The binder covers a mostly helical surface of a staphylococcal protein, where nonpolar side chains from both ends of the target chain lie among charged and polar ones.

Target sequence: MKQLKRYIERVLRTMYSHQLSACLVALKGKMHDIDATIRYLQHKKTQLQLLIDRQTIALENKYIDLLDEQHVQCPEKINGREITKMKRDLNEIEYEYAHLERLLNQLNNERNYTQQECDLLLTLRLAY

Starting minibinder, 64 residues: MPHFSPAEREAERRLIELLDAAETANRKERLKILEKIANLAEEHPRVLRPHRRRVLRELARAAQ

This is the structural model for those sequences.
Amino acid sequence: MKQLKRYIERVLRTMYSHQLSACLVALKGKMHDIDATIRYLQHKKTQLQLLIDRQTIALENKYIDLLDEQHVQCPEKINGREITKMKRDLNEIEYEYAHLERLLNQLNNERNYTQQECDLLLTLRLAY
Amino acid sequence: MPHFSPAEREAERRLIELLDAAETANRKERLKILEKIANLAEEHPRVLRPHRRRVLRELARAAQ
Repeated sequence: MKQLKRYIERVLRTMYSHQLSACLVALKGKMHDIDATIRYLQHKKTQLQLLIDRQTIALENKYIDLLDEQHVQCPEKINGREITKMKRDLNEIEYEYAHLERLLNQLNNERNYTQQECDLLLTLRLAY
Repeated sequence: MPHFSPAEREAERRLIELLDAAETANRKERLKILEKIANLAEEHPRVLRPHRRRVLRELARAAQ
């Protein structure tokens, strides 16, 4: 038991530059910062979703207008500079949305890893 | 992530072997393994960084 405690302390000293309590405070601060960033990115993602919804409806309405003007029944025959631009603009917003989703996934993974580290340090602190 | 030297790469391989062995070790074997991990950690502290969670898990298991 004494020898085990010494080995544990030697390893912890090499992995952490501060006492366990200070390391726990730092890890909790890191998780707090990650959580704030996640909330910010979730807000941006919601705004992009609203914009995607609006642009999708605008594109659909434009198709309906052009079907009437051109007397065609097949939307695939509708073509024009404005439709092409609207599709391109929507694709750009969808790319940004997908980028935010990837960032959120990365932050959630880092948060989970940080939480696990915190939980393990708490277990070691309580054992001694 | 900085590149490990050849000595650090060998130390990392040894750390992984020690962690793998610790998962199935009995109490006497685990104490010897932790001594070797402690020695390795002091000689090559940078190699522990990618394996912090595994190292902490084995320390917590041993403390029970």

All structures and binding effects here are computed estimates that only experiments could confirm.

Suppose trial 1 swaps L34K+E35L+E42K+R57K into the starting binder. Would that be a predicted upgrade?

Result: No, a large downgrade. Binder Leu34 and Glu35, in helix 2, originally lie against target Tyr7, and Glu42 forms a salt bridge with target Arg10. Lysine at 42 may repel that arginine, but the variant has no reliable pose and no change is isolated.

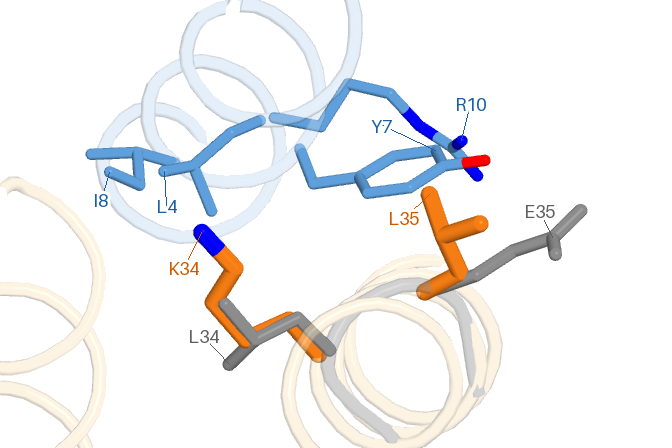
L34K+E35L overlaid on the earlier pose near target Tyr7 and Arg10, with old side chains gray, new ones orange and target residues blue. In every panel, a dashed line is a polar contact in that particular model; a bond that most other predictions lack is treated as absent in the text.

Would L31A+A63G, in trial 2, help or hurt the modelled interaction?

Result: Hurt, badly. Binder Leu31 covers target Leu4 and Tyr7, while binder Ala63 meets target Tyr128. Trimming both probably gives up nonpolar contact, though the variant cannot be placed confidently.

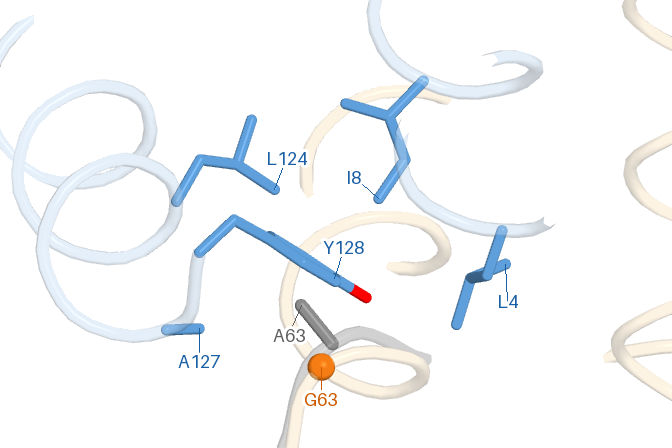
A63G near target Leu124 and Tyr128.

How is R27E+L59A, in trial 3, expected to fare against the current lead?

Result: Far worse. Binder Arg27 has no steady partner, but Leu59, in helix 4, nestles among target Ile8, Val11, Leu12 and Leu124. No dependable pose emerges; alanine plausibly leaves that hydrophobic patch underfilled.

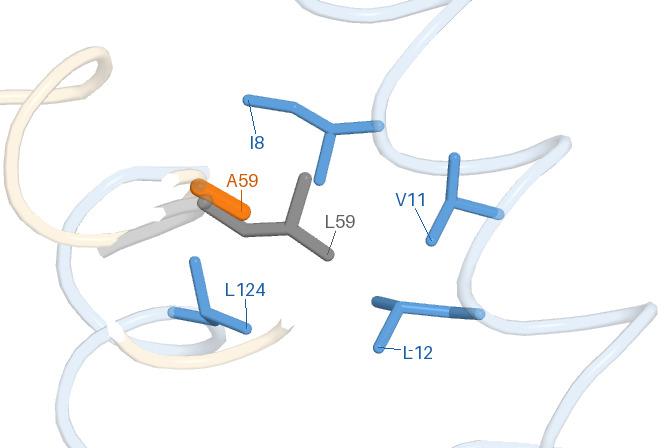
L59A among target Ile8, Val11, Leu12 and Leu124.

Suppose trial 4 introduces L56F. Would predicted binding get an upgrade?

Result: No, a steep downgrade. Binder Leu56 sits against target Met15, Tyr16, Glu117, Leu120 and Leu121. A rigid ring may not fit in this setting, although the variant's placement is uncertain.

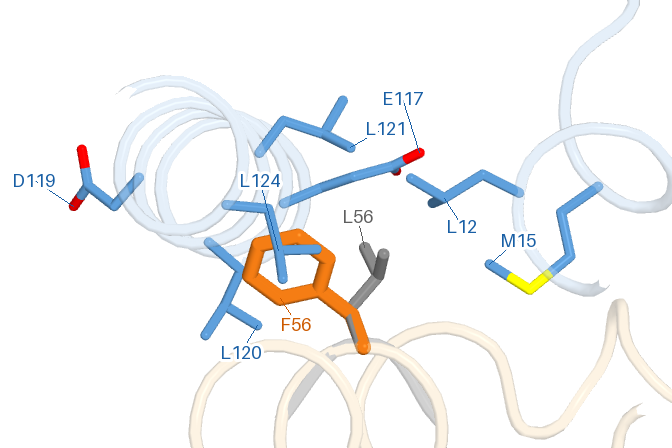
L56F overlaid on the earlier pose near target Met15, Leu120 and Leu121.

In trial 5, is P45K predicted to help or hurt?

Result: Hurt, greatly. Binder Pro45, in helix 3, only grazes target Thr14, and the variant lacks a trustworthy pose. The contacts do not explain the loss.

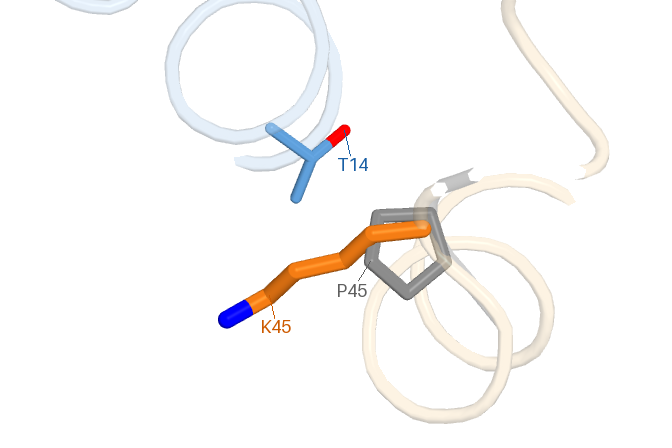
P45K overlaid on the earlier pose beside target Thr14.

How does R57I+A63L fare in the predictions for trial 6?

Result: Better, and it becomes the current lead. Binder Arg57 hardly reaches target Leu120, whereas Ile57 rests on target Glu117, Leu120 and Leu121. Binder Leu63 keeps alanine's contact with target Tyr128 and adds Ile8 and Leu124. The salt bridge to target Glu117 also passes from binder Arg52 to Arg53. Broader hydrophobic coverage by helix 4 probably helps, but neither change can take sole credit.

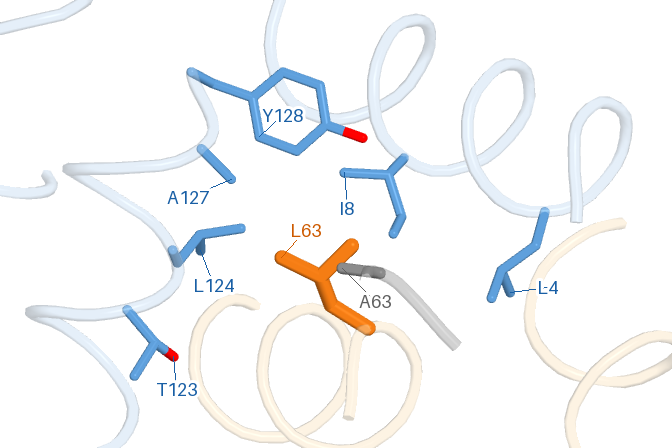
A63L near target Ile8, Leu124 and Tyr128.

Suppose trial 7 substitutes L31Y. Is an upgrade expected?

Result: No, more of a wash, and it is not kept. Binder Tyr31 still touches target Leu4 but trades packing against target Tyr7 for a hydrogen bond to the target's Met1 backbone. Binder Gln64 also gains a hydrogen bond to target Thr123. Gains and losses may cancel.

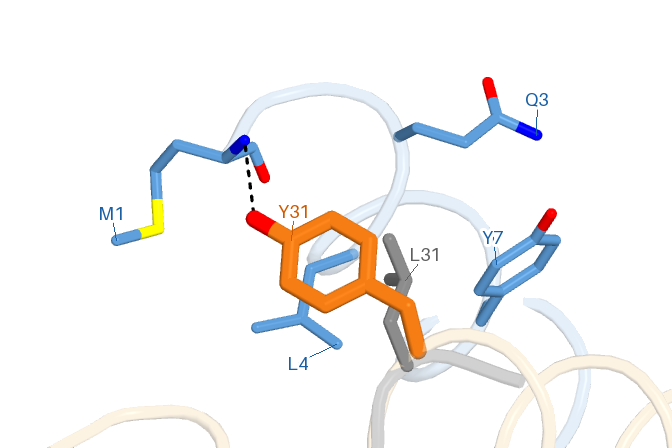
L31Y near target Met1, Leu4 and Tyr7.

Would N39D+R52F+I57R+A60R help or hurt computed binding in trial 8?

Result: Hurt, severely. In the current lead, binder Asn39 and Arg52 hydrogen-bond to target Arg10 and Gln19, respectively, while binder Ile57 and Ala60 face target leucines. Two arginines may suit that greasy surface poorly, but with four changes and no credible pose, the cause stays open.

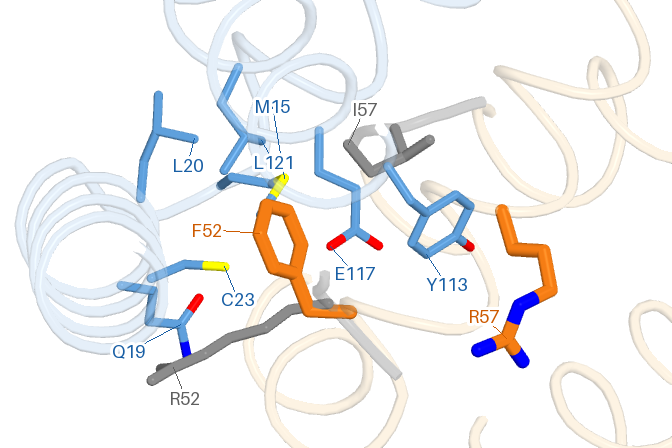
R52F+I57R near target Gln19, Cys23, Glu117 and Leu121.

How is E42W predicted to fare in trial 9?

Result: Much worse. Tryptophan cannot replace the salt bridge from binder Glu42 to target Arg10. The new pose is unresolved, but this single change suggests that the negative charge matters, that the ring is too bulky, or both.

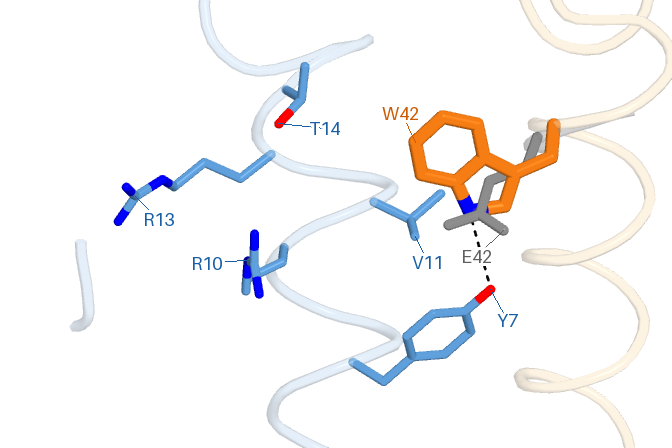
E42W near target Arg10 and Thr14.

Suppose trial 10 brings in R52A. Would that be a computed upgrade?

Result: Yes, an upgrade, and it is carried forward. Binder Arg52 hydrogen-bonds to target Gln19 and touches Cys23; alanine merely brushes target Met15 and Gln19. However, binder Arg49 now leans on target Tyr16, and binder Gln64 hydrogen-bonds to target Thr123. Removing a long side chain may let other residues settle better.

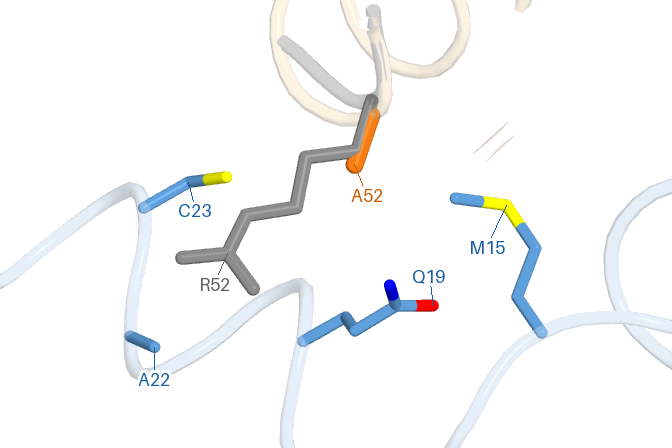
R52A near target Met15, Gln19 and Cys23.

In trial 11, would L31I+R49Y+L59I+A60F help or hurt the predicted interaction?

Result: Hurt, by a wide margin. The changes replace binder Arg49, which hydrogen-bonds to target Tyr16, reshape two interface leucines, and put a ring where alanine meets target Leu120 and Leu124. Any could be responsible, and the variant's pose is too uncertain to help.

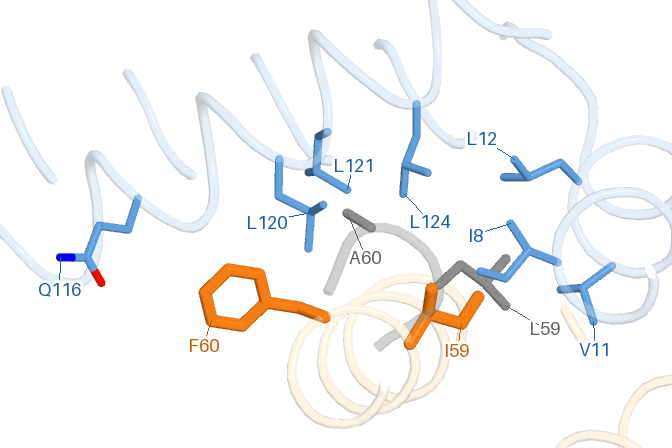
L59I+A60F near target Val11, Leu12, Leu120 and Leu124.

How does L48T+P50S+A52P+L56F compare with the current lead when modelled in trial 12?

Result: It fares better, and all four changes are kept. Binder Phe56 retains leucine's contacts with target Met15, Leu20, Cys23 and Leu124, adding Leu12 and Gln19. Binder Pro52 settles against target Gln19 and Cys23. Binder Thr48 largely releases target Met15, and position 50 still has no steady partner.

L56F alone does badly in trial 4, but position 56 has since acquired different neighbours. The ring's fit may depend on that shift or on the accompanying changes.

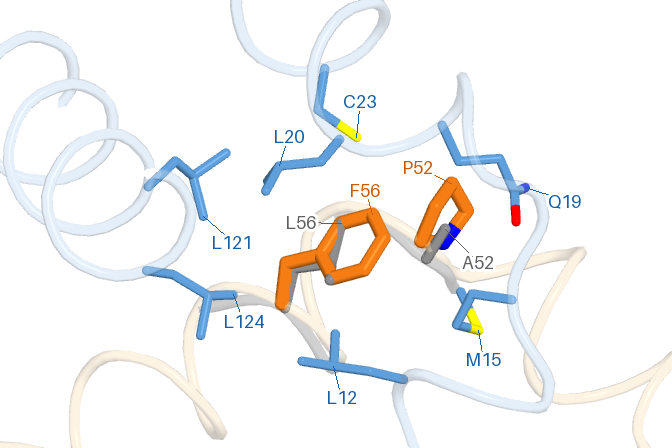
L56F+A52P near target Leu12, Gln19, Leu20 and Cys23.

Suppose trial 13 makes R53Q+L59M+L63I+Q64M. Is that a predicted upgrade?

Result: No, a major downgrade. Glutamine lacks the charge that pairs binder Arg53 with target Glu117, and both binder leucines touching target Ile8 and Leu124 change shape. Either effect could matter, but no convincing pose is available.

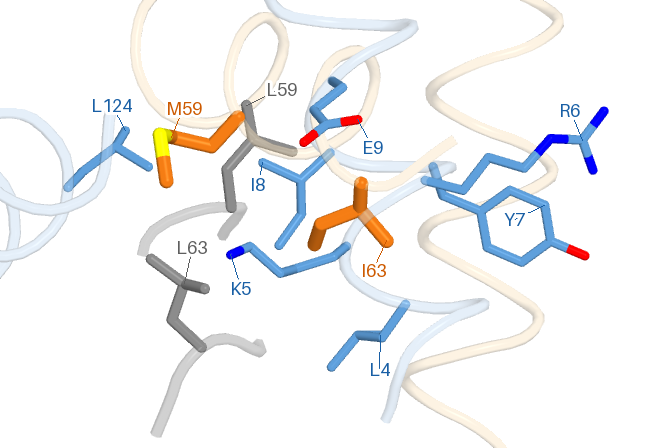
L59M+L63I overlaid on the earlier pose near target Ile8 and Leu124.

Is I57R+L63A, in trial 14, expected to help or hurt?

Result: Hurt, heavily. Restoring binder Arg57 loses the packing against target Glu117, Leu120 and Leu121. Binder Ala63 leaves target Ile8, Leu124 and Tyr128 for Leu27, suggesting that the hydrophobic pair helps hold the binder in position.

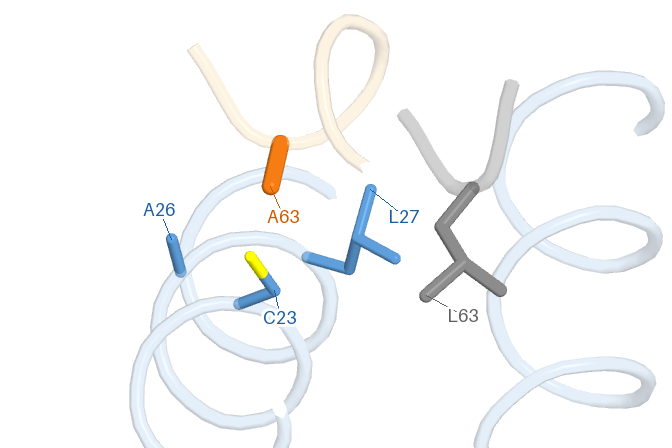
L63A near target Cys23, Ala26 and Leu27, with the old binder overlaid on the new pose.

How does L59F fare in the computation for trial 15?

Result: Far worse. Binder Leu59 fits among target Ile8, Val11, Leu12 and Leu124. The variant cannot be positioned reliably, but since alanine, isoleucine and methionine here also appear in losing variants, the site seems to favor leucine's particular shape.

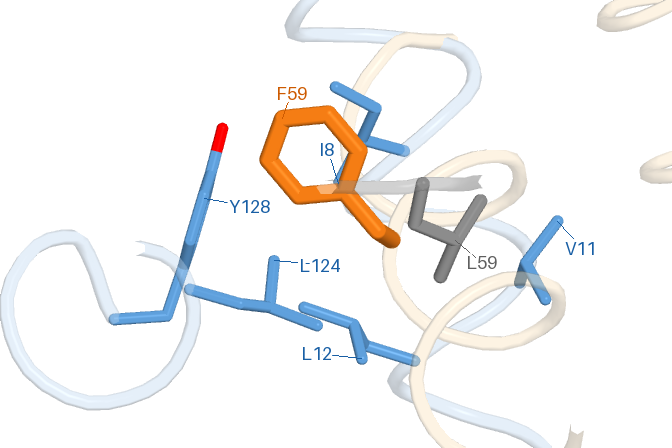
L59F overlaid on the earlier pose among target Ile8, Val11, Leu12 and Leu124.

Suppose trial 16 swaps in A60L. Would modelled binding get an upgrade?

Result: No, a large downgrade. Binder Leu60 reaches beyond alanine's partner, target Leu120, to Thr123 and Leu124. Yet binder Leu59 and Leu63 both lose target Leu124, and binder Arg53 comes near the like-charged target Lys30. The added bulk seems to displace more valuable contacts.

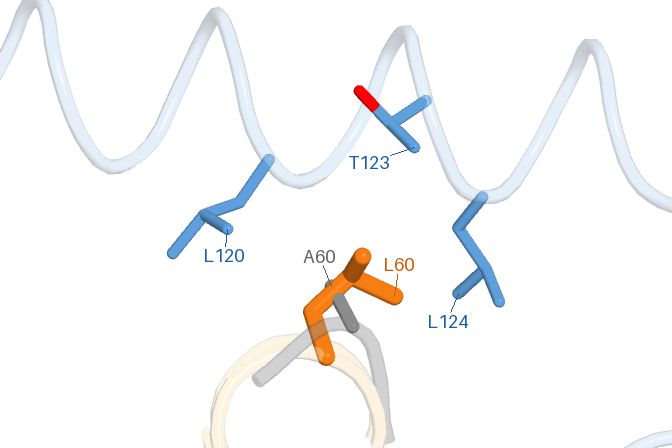
A60L beside target Leu120, Thr123 and Leu124.

Would L34W+A60Y help or hurt predicted binding in trial 17?

Result: Hurt, sharply. Binder Trp34 adds target Val11 to leucine's contacts, and binder Tyr60 adds target Thr123 and Leu124. Again binder Leu59 and Leu63 lose target Leu124, which suggests crowding at 60, though tryptophan may contribute.

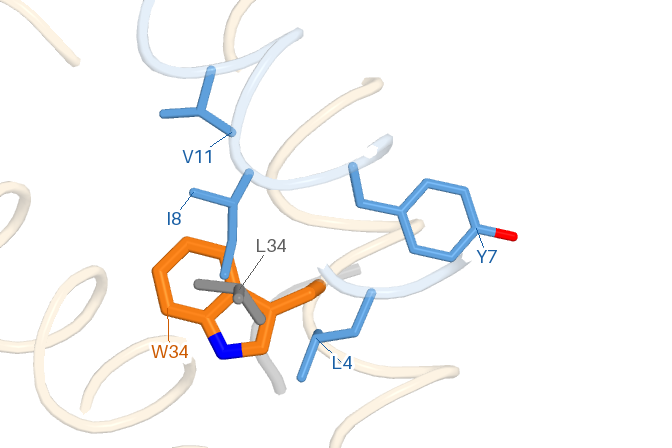
L34W near target Leu4, Tyr7, Ile8 and Val11.

The best design overall comes from trial 12. It carries L48T+P50S+R52P+L56F+R57I+A63L relative to the start and is predicted to bind far better, with a confidently modelled interface.

Final sequence: MPHFSPAEREAERRLIELLDAAETANRKERLKILEKIANLAEEHPRVTRSHPRRVFIELARALQ

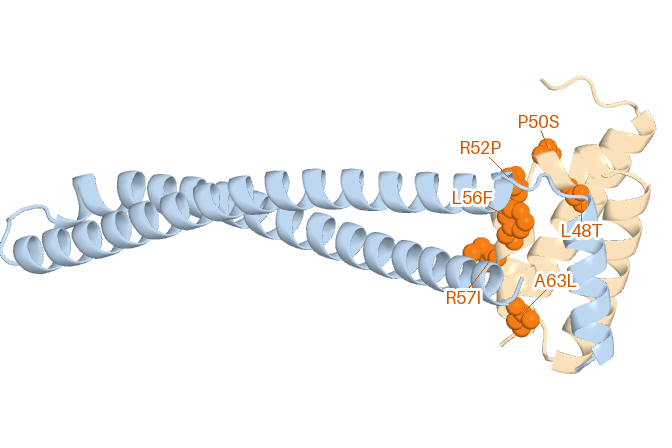
The final complex, with the target pale blue, the binder pale orange and side chains that differ from the start as orange spheres.

For this target, the predictions favor a hydrophobic face on binder helix 4: Ile57 against target Leu120 and Leu121, and binder Leu59 and Leu63 around target Ile8 and Leu124. Binder Phe56 is favored only in combination, as seen with Pro52 beside target Gln19 and Cys23. On helix 2, the favored design keeps Leu31 and Leu34 over target Leu4 and Tyr7. Its polar residues have matching partners: binder Asn39 and Glu42 with target Arg10, binder Arg49 with target Tyr16, and binder Arg53 with target Glu117.

The predictions also favor keeping binder positions 52 and 60 compact, and avoiding replacement of Glu42, Pro45 or Leu59. A larger side chain is best avoided where its new contacts come at the expense of the existing packing on target Leu124.